The starting design is a 70-residue minibinder that sits with its second and third helices against a response regulator from Cyanophyceae.

Target sequence: MDAALEENQKFDILIVDDVRDNIRLLSDLLVKQGYNVRKATTGGMALRAIEALAPDLILLDIKMADMNGYEICSSLKANPSTCAIPVIFLSAADELADKVKAFQVGGIDYIPKPFHLDEVLIKVKTQLTIYQLRQQLEECESQLQQALNQLRALGQ

Starting binder: QPLPFKDPEIREALVDVVSKELGISKDQADFMVEGVEEGDSLENIRINNGLTKKEAKEFLDLFEEYYKKQ

A model of the two together, with the target as the first chain:
């Protein structure tokens, strides 16, 4: 339990929602789990925050006054420096078409409003675990390529 | 670590001064002040708002000055 809190402190989560009560609820929940949490109330603020320091996961509301979340996600996925960041949408929508569009623009999951706290925790943990495993795989692949290059040099 | 303001008039004066001194909107300044009130780290607020270390120090100094006035 204490070890889980220490592991979570490695992760930086950005919450993007124009309703401050939603941000407060999610932030309180995630901070209690040990996550480092950053907050943005507009799409413009979110994009500047991501450029300043790339988060490990983004919770992204779809409907905001300055930009919708689909536009933000599409922008992130089109940029090689941010395309790997997992995006979970925060959805008030009750229609299947909104879920399909979320995945079409590159979102990895969604969380419906009103929030169920256990659902938030499991989806965040699941996506951060996947993200961490991908990073470990890339490191393994890099080490293997380096070893292969060394063997090729010796065979000459 | 939370430092909520109790006097809304002093809080609003801080928001106005932060907005003016940093050249940011009142809404952004209000959100930064809220962050300190809720116990967010200054480094997270600095990075998230694109502030230099000097600007973040100026912001915290203003916050402490106005917080003491209440």
């Amino acid at each position: 339990m204490d070890a889980a809190l220490e592991e979570n402190q490695k992760f930086d989560i950005l919450i993007v929602d124009d309703v401050r009560d939603n941000i407060r609820l999610l932030s309180d929940l995630l901070v209690k789990q040990g996550y480092n949490v950053r907050k943005a109330t507009t799409g413009g603020m979110a994009l500047r925050a991501i450029e300043a320091l790339a988060p490990d996961l983004i919770l992204l509301d779809i409907k905001m006054a300055d930009m919708n979340g689909y536009e933000i996600c599409s922008s992130l996925k089109a940029n090689p420096s941010t395309c790997a960041i997992p995006v979970i949408f925060l959805s008030a929508a009750d229609e299947l078409a909104d879920k399909v569009k979320a995945f079409q623009v590159g979102g990895i999951d969604y969380i419906p409003k009103p929030f169920h706290l256990d659902e938030v925790l499991i989806k965040v943990k699941t996506q951060l675990t996947i993200y961490q495993l991908r990073q470990q795989l890339e490191e393994c692949e890099s080490q293997l390529q380096q070893a292969l290059n060394q063997l090729r040099a010796l065979g000459q | 670590q939370p430092l909520p303001f109790k006097d809304p008039e002093i809080r609003e004066a801080l928001v106005d001064v932060v907005s003016k001194e940093l050249g940011i909107s009142k809404d952004q300044a209000d959100f930064m002040v809220e962050g300190v009130e809720e116990g967010d780290s200054l480094e997270n607020i600095r990075i998230n708002n694109g502030l230099t270390k000097k600007e973040a120090k100026e912001f915290l100094d203003l916050f402490e000055e106005y917080y003491k006035k209440q």

Every structure and outcome here is a prediction, with no measured affinity behind it.

The binder meets a positively charged patch with a row of acids. On helix 2, Asp27 and Asp30 form salt bridges with target Arg20, Glu34 with target Arg20 and Arg24, and Glu38 with target Arg24 and Lys39. Asp40, in the following loop, also pairs with Lys39. Amid these charges, binder Phe31 rests against target Arg20, Ile23, Lys39, Thr41 and Met45.

On helix 3, binder Asn44 hydrogen-bonds to target Asn36 and leans on Arg38, while binder Ile47 covers target Ala52 and Leu53. Binder Asn48 lies against target Arg38 and Ala49, hydrogen-bonding to that arginine and to the backbone of Lys39. Each step makes replacements in the binder and is compared with the running best, initially this design.

## Step 1: Positions 31, 38 and 44

Judge the Phe31Thr, Glu38Trp and Asn44His variant: does binding drop? Yes, it is predicted to drop. Threonine is much smaller than the ring it replaces, and tryptophan cannot form salt bridges with target Arg24 and Lys39. The variant has no reliable placement on the target, so these explanations are inferences from the old contacts.

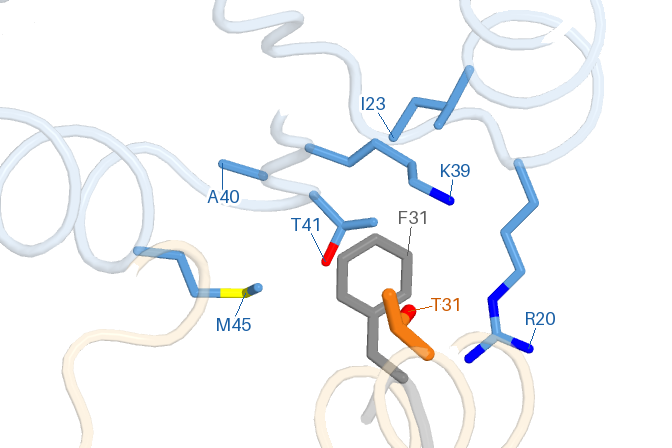
Phe31Thr, with the old side chain gray, the new one orange, and target residues including Arg20, Ile23 and Met45 blue. These views use one predicted model apiece and draw its polar contacts as dashes; some don't hold up in repeat predictions, and the text doesn't count them.

## Step 2: Positions 27, 31 and 40

Do Asp27Asn, Phe31Trp and Asp40Glu strengthen the binder's hold? No, modelled binding gets weaker. Asparagine removes a charge facing target Arg20, and tryptophan may be too broad for the space phenylalanine fills. The new contacts are uncertain.

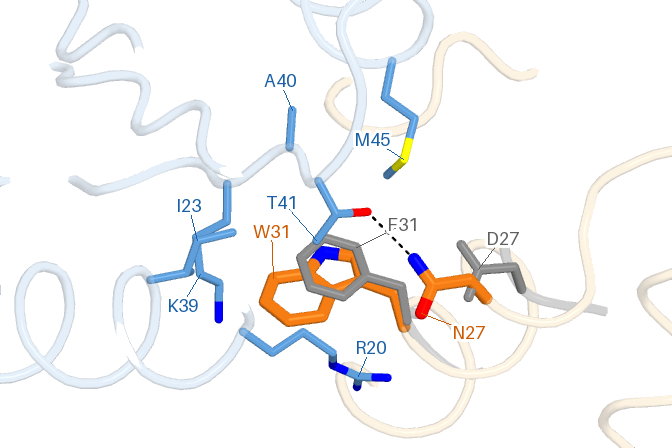
Phe31Trp and Asp27Asn near target Arg20, Lys39 and Met45.

## Step 3: Positions 31, 44 and 49

How do Phe31Ser, Asn44Asp and Asn49Gln affect the thermodynamic favourability of binding? It goes down in the prediction, and no clear binding arrangement emerges. Serine probably gives up the ring's packing, while aspartate changes the hydrogen-bonding partner of target Asn36. Binder Asn49 has less to lose, since it only grazes target Met45 and Arg48.

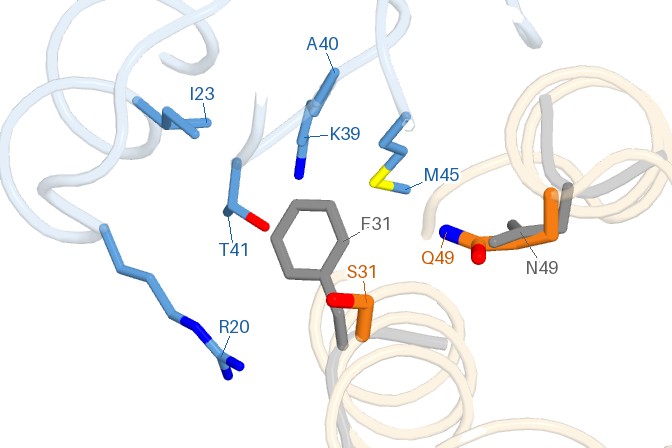
Phe31Ser and Asn49Gln overlaid on the earlier pose, with target Arg20, Thr41 and Met45.

## Step 4: Positions 22, 47 and 58

Could Leu22Phe, Ile47Pro and Glu58Lys weaken the interaction? Yes, they are expected to weaken it, and the fit becomes uncertain. Of the original residues, only Ile47 steadily touches the target, at Ala52 and Leu53. Proline lacks the backbone hydrogen that a helix uses for bonding, so it may distort helix 3.

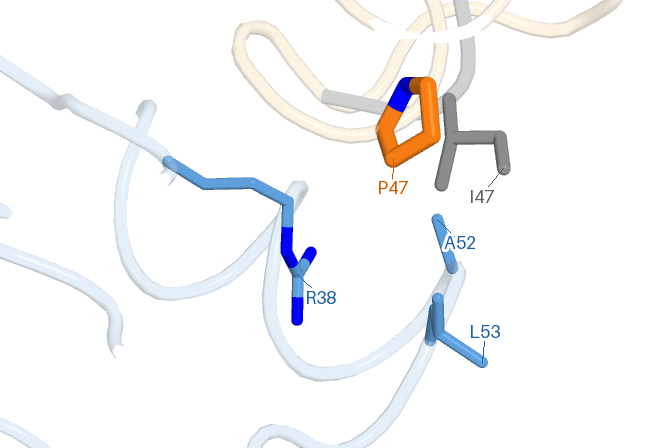
Ile47Pro beside target Arg38, Ala52 and Leu53.

## Step 5: Positions 31, 34 and 35

Consider Phe31Lys, Glu34Lys and Gly35Ser: does binding fall? Yes, computed binding falls, leaving no dependable picture of the complex. Lysines replace both the packing ring and the acid that bridges target Arg20 and Arg24. Repulsion from this positive patch is a plausible cause.

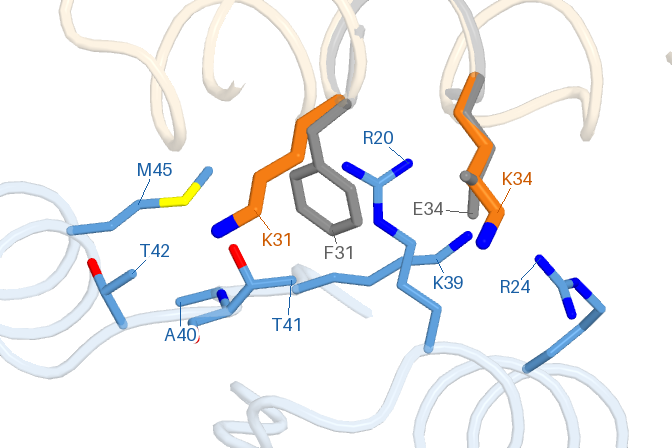
Phe31Lys and Glu34Lys laid onto the earlier pose, near target Arg20, Arg24 and Lys39.

## Step 6: Positions 28, 31 and 48

Do Gln28Asp, Phe31Asp and Asn48Tyr tighten the binder's grip? No, the predicted grip loosens, and where the binder sits is unclear. Aspartate suits the target's charge but offers little of Phe31's nonpolar surface. Tyrosine may also be too large to keep Asn48's hydrogen bonds to target Arg38 and the Lys39 backbone.

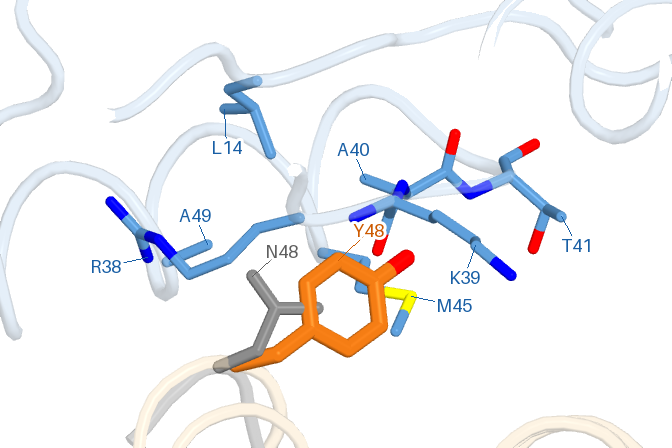
Asn48Tyr superimposed on the earlier pose, among target Arg38, Lys39 and Ala49.

## Step 7: Positions 31, 40 and 47

What do Phe31Glu, Asp40Glu and Ile47Glu do to the favourability of binding? It is computed to go down. Both hydrophobic contact residues become acids, and target Ala52 and Leu53 offer no countercharge for Glu47. Although the new contacts are unresolved, this suggests that extra negative charge cannot substitute for packing.

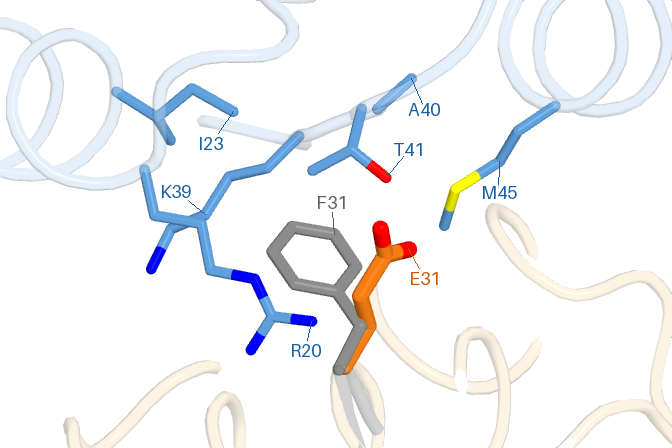
Phe31Glu on the earlier pose, with target Arg20, Ile23 and Lys39.

## Step 8: Positions 27, 38 and 44

Might Asp27Glu, Glu38Phe and Asn44Tyr weaken the interaction? Yes, weaker binding is predicted, with no settled orientation. Position 27 keeps its charge, but phenylalanine cannot replace Glu38's salt bridges to target Arg24 and Lys39. Tyrosine may also crowd the spot where Asn44 meets target Asn36.

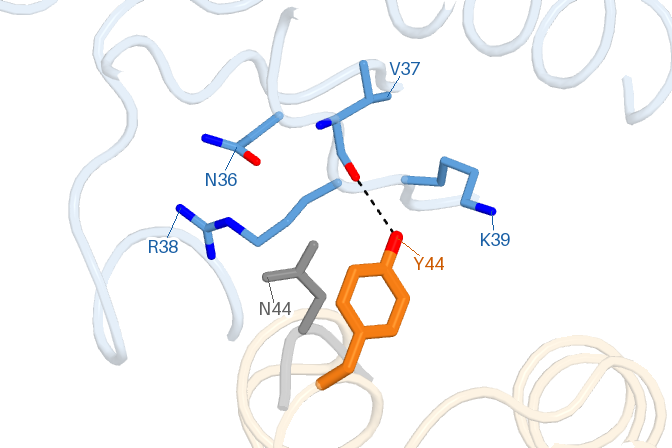
Asn44Tyr alongside target Asn36, Val37, Arg38 and Lys39.

## Step 9: Positions 27, 34 and 47

Judge Asp27Glu, Glu34Leu and Ile47Thr together: does binding drop? Yes, modelled binding drops. Leucine has no charge to offer target Arg20 and Arg24, and threonine brings less nonpolar surface than isoleucine to target Ala52 and Leu53. Either could matter, but the complex is too uncertain to say.

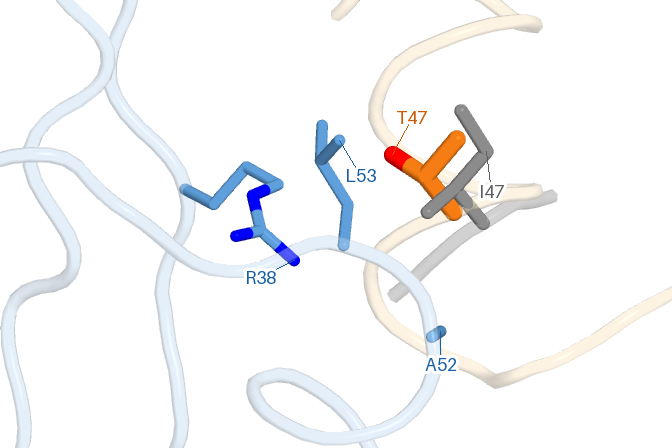
Ile47Thr with target Arg38, Ala52 and Leu53.

## Step 10: Positions 30, 31 and 40

Do Asp30Asn, Phe31His and Asp40Asn strengthen binding? No, it is expected to weaken, and the binder cannot be placed with confidence. The asparagines keep the shape of the aspartates but lose the charges that pair with target Arg20 and Lys39. Histidine's smaller, more polar ring may also pack less well.

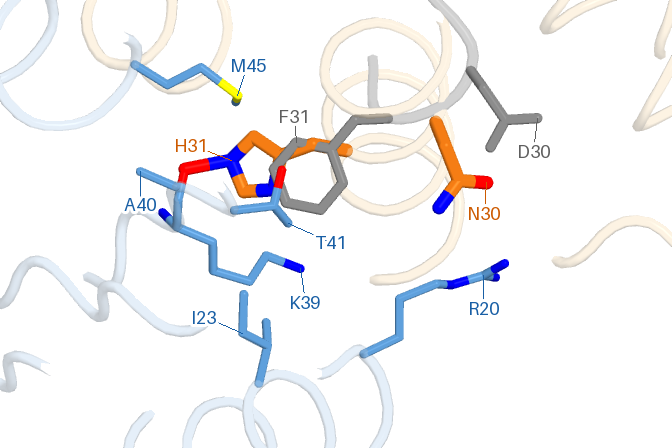
Phe31His and Asp30Asn near target Arg20, Lys39 and Thr41.

## Step 11: Positions 28, 30 and 31

How does the favourability of binding respond to Gln28Lys, Asp30Ala and Phe31Tyr? It declines in the prediction, with no trustworthy new contacts. Tyrosine adds only a hydroxyl to the ring and need not be the cause. Alanine removes a salt bridge to target Arg20, and lysine puts positive charge where Gln28 brushes target Arg48.

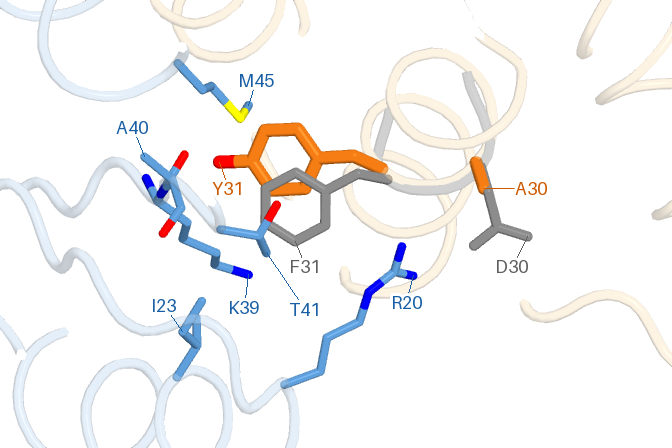
Phe31Tyr and Asp30Ala overlaid on the earlier pose, beside target Arg20, Ile23 and Met45.

## Step 12: Positions 34, 38 and 44

Could Glu34Arg, Glu38Asn and Asn44His loosen the interaction? Yes, it is computed to loosen, and its geometry is left in doubt. Target Arg24 loses both acidic partners, and one becomes an arginine that probably repels it. Any effect of histidine on the bond to target Asn36 cannot be separated out.

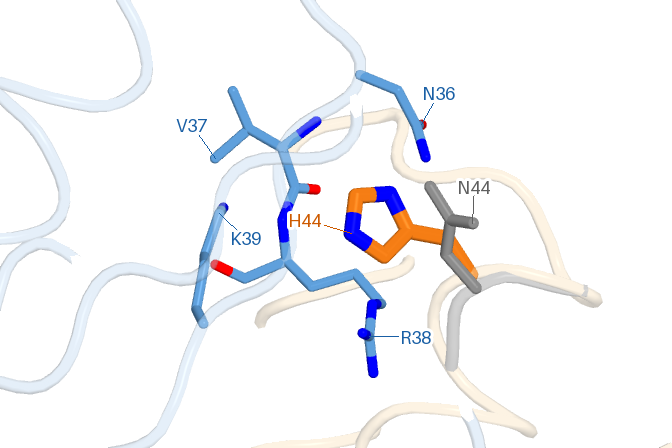
Asn44His laid onto the earlier pose, along target Asn36, Val37 and Arg38.

## Step 13: Positions 27, 40 and 47

Take Asp27Gly, Asp40Glu and Ile47Leu: does binding fall? Yes, predicted binding falls, so the starting design remains the running best. Glycine removes a salt bridge to target Arg20 and tends to destabilize helices. The other replacements are conservative, though without a well-defined complex their fit is unknown.

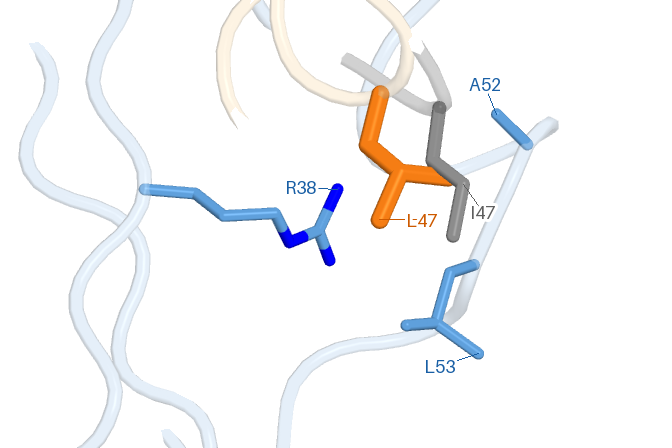
Ile47Leu next to target Arg38, Ala52 and Leu53.

## Step 14: Positions 35, 47 and 48

Do Gly35Thr, Ile47Leu and Asn48Asp strengthen the binder's hold? Yes, predicted binding is far stronger, and all three are carried forward in the new running best.

Binder Asp48 forms a salt bridge with target Arg38 where asparagine offers a hydrogen bond. It keeps the bond to the Lys39 backbone and now nestles against Arg38 and Lys39 instead of Arg38 and Ala49. Binder Leu47 still covers target Ala52 and Leu53 and also reaches Arg38. Nearby, binder Asn44 trades its packing against Arg38 for a hydrogen bond to the backbone of target Val37.

Giving Arg38 both a countercharge and a nonpolar neighbour plausibly explains the gain, though no replacement is tested alone. Thr35 has no lasting target contact but could affect the fold. Ile47Leu also appears in step 13, a reminder that a losing combination does not condemn each of its members.

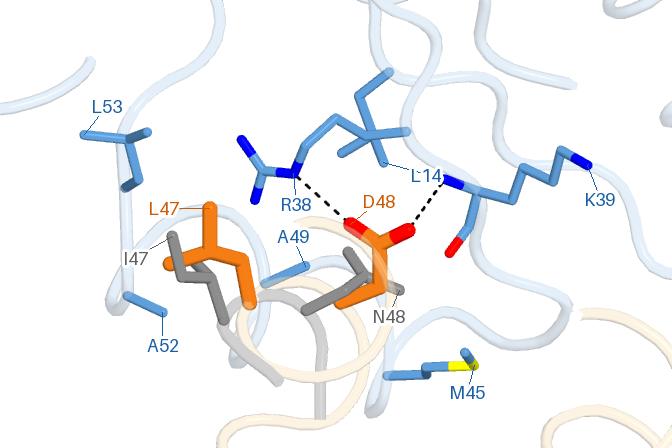
Asn48Asp and Ile47Leu among target Arg38, Lys39, Ala52 and Leu53.

## Step 15: Positions 31, 44 and 47

How is the favourability of binding affected by Phe31Gln, Asn44Asp and Leu47Trp? It is predicted to fall steeply, with no convincing placement. Glutamine gives up the aromatic ring, and aspartate lacks the amide that probably donates Asn44's hydrogen bond to the target Val37 backbone. Tryptophan may overfill leucine's place against target Arg38, Ala52 and Leu53.

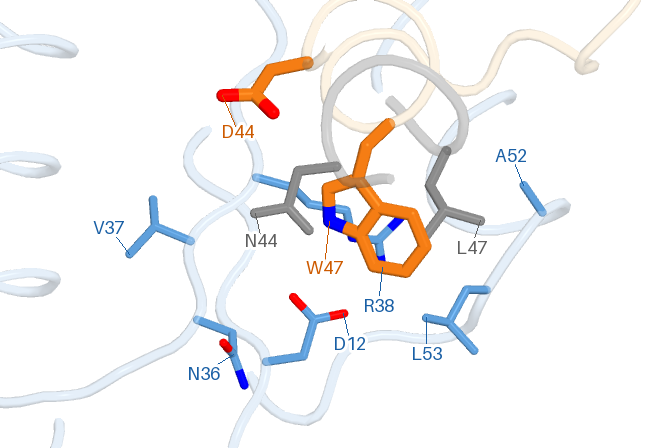
Leu47Trp and Asn44Asp near target Asn36, Val37, Arg38 and Leu53.

## Step 16: Positions 10, 22 and 62

Could Ile10Val, Leu22Phe and Leu62Tyr weaken the interaction? That is unlikely, as they are predicted to strengthen it, and all three join the running best. None of these positions steadily touches the target before or after. Elsewhere, binder Gln28 settles against target Met45 as Phe31 loses that contact. Repacking within the binder may adjust how helix 2 is presented, but the contacts alone do not explain the gain.

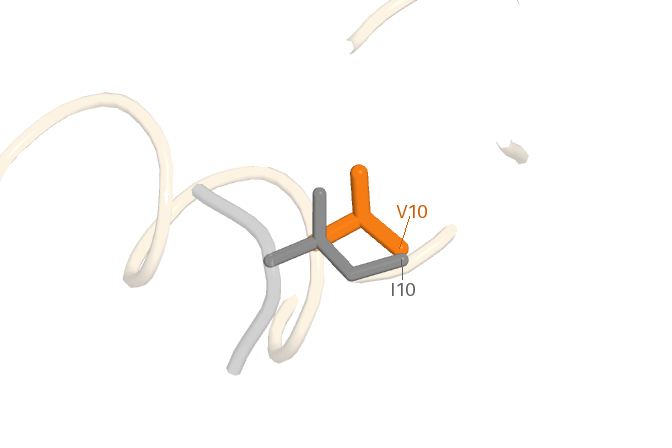
Ile10Val, with no target residue close enough to draw.

## Step 17: Positions 24, 63 and 64

Judge the Ile24Val, Phe63Tyr and Glu64Lys variant: does binding drop? Yes, computed binding drops, and these replacements are left behind. Neither the old nor the new side chains make sustained contact with the target, and binder Asp30 even gains packing against target Arg20. The interface offers no clear reason for the loss.

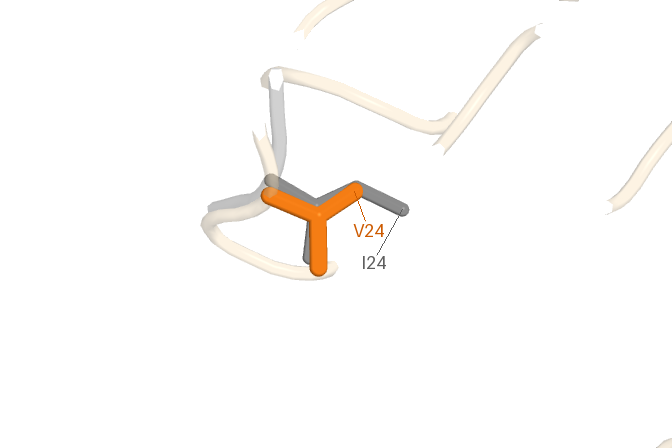
Ile24Val, with no target residue near enough to appear.

## Step 18: Positions 31, 38 and 49

Do Phe31Gln, Glu38Gln and Asn49Trp improve the binder's grip? No, modelled binding gets much weaker, and the arrangement becomes unreliable. Likely costs are the loss of the ring against target Arg20, Lys39 and Thr41, and of the charge that pairs with Arg24 and Lys39. Tryptophan may also be too bulky where Asn49 now rests on target Met45.

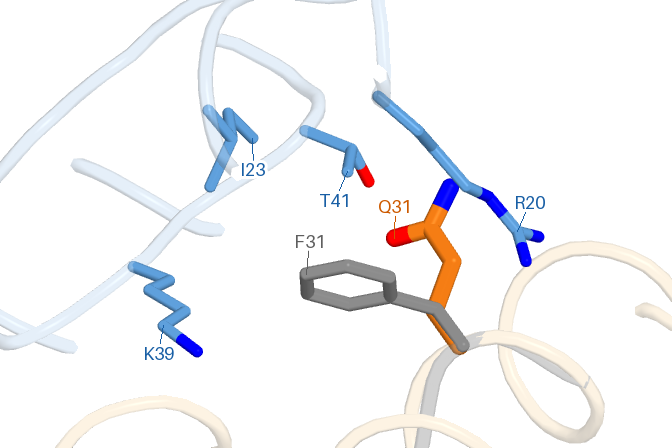
Phe31Gln superimposed on the earlier pose, with target Arg20, Ile23, Lys39 and Thr41.

## Step 19: Positions 27, 31 and 44

What happens to the favourability of binding with Asp27Glu, Phe31Arg and Asn44Glu? It goes down sharply in the prediction, and the new contacts cannot be established. Arginine at 31 probably meets repulsion from target Arg20 and Lys39. The longer glutamates may also upset the bonds from Asp27 to target Arg20 and from Asn44 to target Asn36 and Val37.

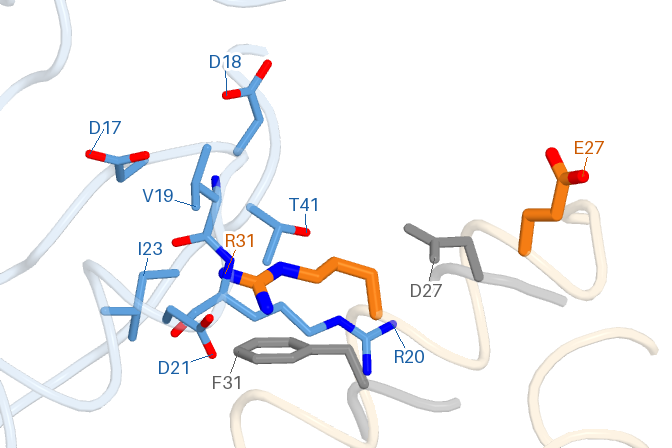
Phe31Arg and Asp27Glu laid onto the earlier pose, near target Arg20, Ile23 and Thr41.

## What the predictions favor

The overall best is the design from step 16, predicted to bind far better than the start and modelled with a confident interface. It carries Ile10Val, Leu22Phe, Gly35Thr, Ile47Leu, Asn48Asp and Leu62Tyr.

Final binder: QPLPFKDPEVREALVDVVSKEFGISKDQADFMVETVEEGDSLENIRLDNGLTKKEAKEFLDYFEEYYKKQ

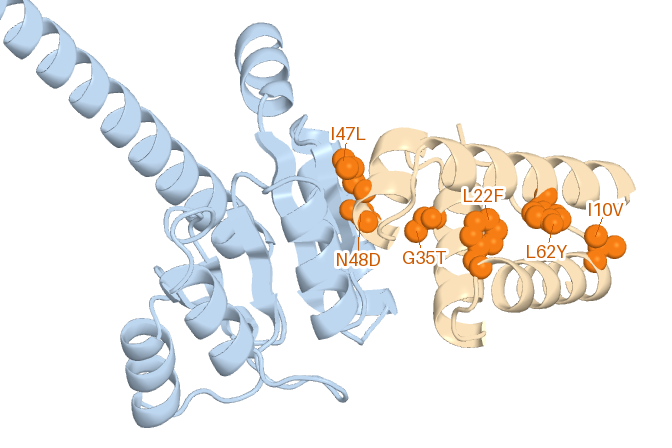
The final complex, with the target pale blue, the binder pale orange and the side chains that differ from the start as orange spheres.

The predictions favor a binder that meets this target's positive charges with well-placed acids. Binder Asp27, Asp30, Glu34, Glu38 and Asp40 serve target Arg20, Arg24 and Lys39, while binder Asp48 pairs with target Arg38. Among the acids, the favored design keeps phenylalanine at 31, a medium-sized aliphatic side chain, leucine, at 47, and a small neutral amide at 44 for the target strand at Asn36 and Val37. Binder Gln28 and Asn49 add packing against target Met45. Positions away from the interface also matter, in either direction.

The predictions disfavor combinations that neutralize or reverse the acids, replace Phe31 or Asn44, put proline or a polar residue at 47, or add large rings at 47 to 49. Because the replacements always come in groups, these are patterns across variants, and the contribution of any single side chain remains an inference.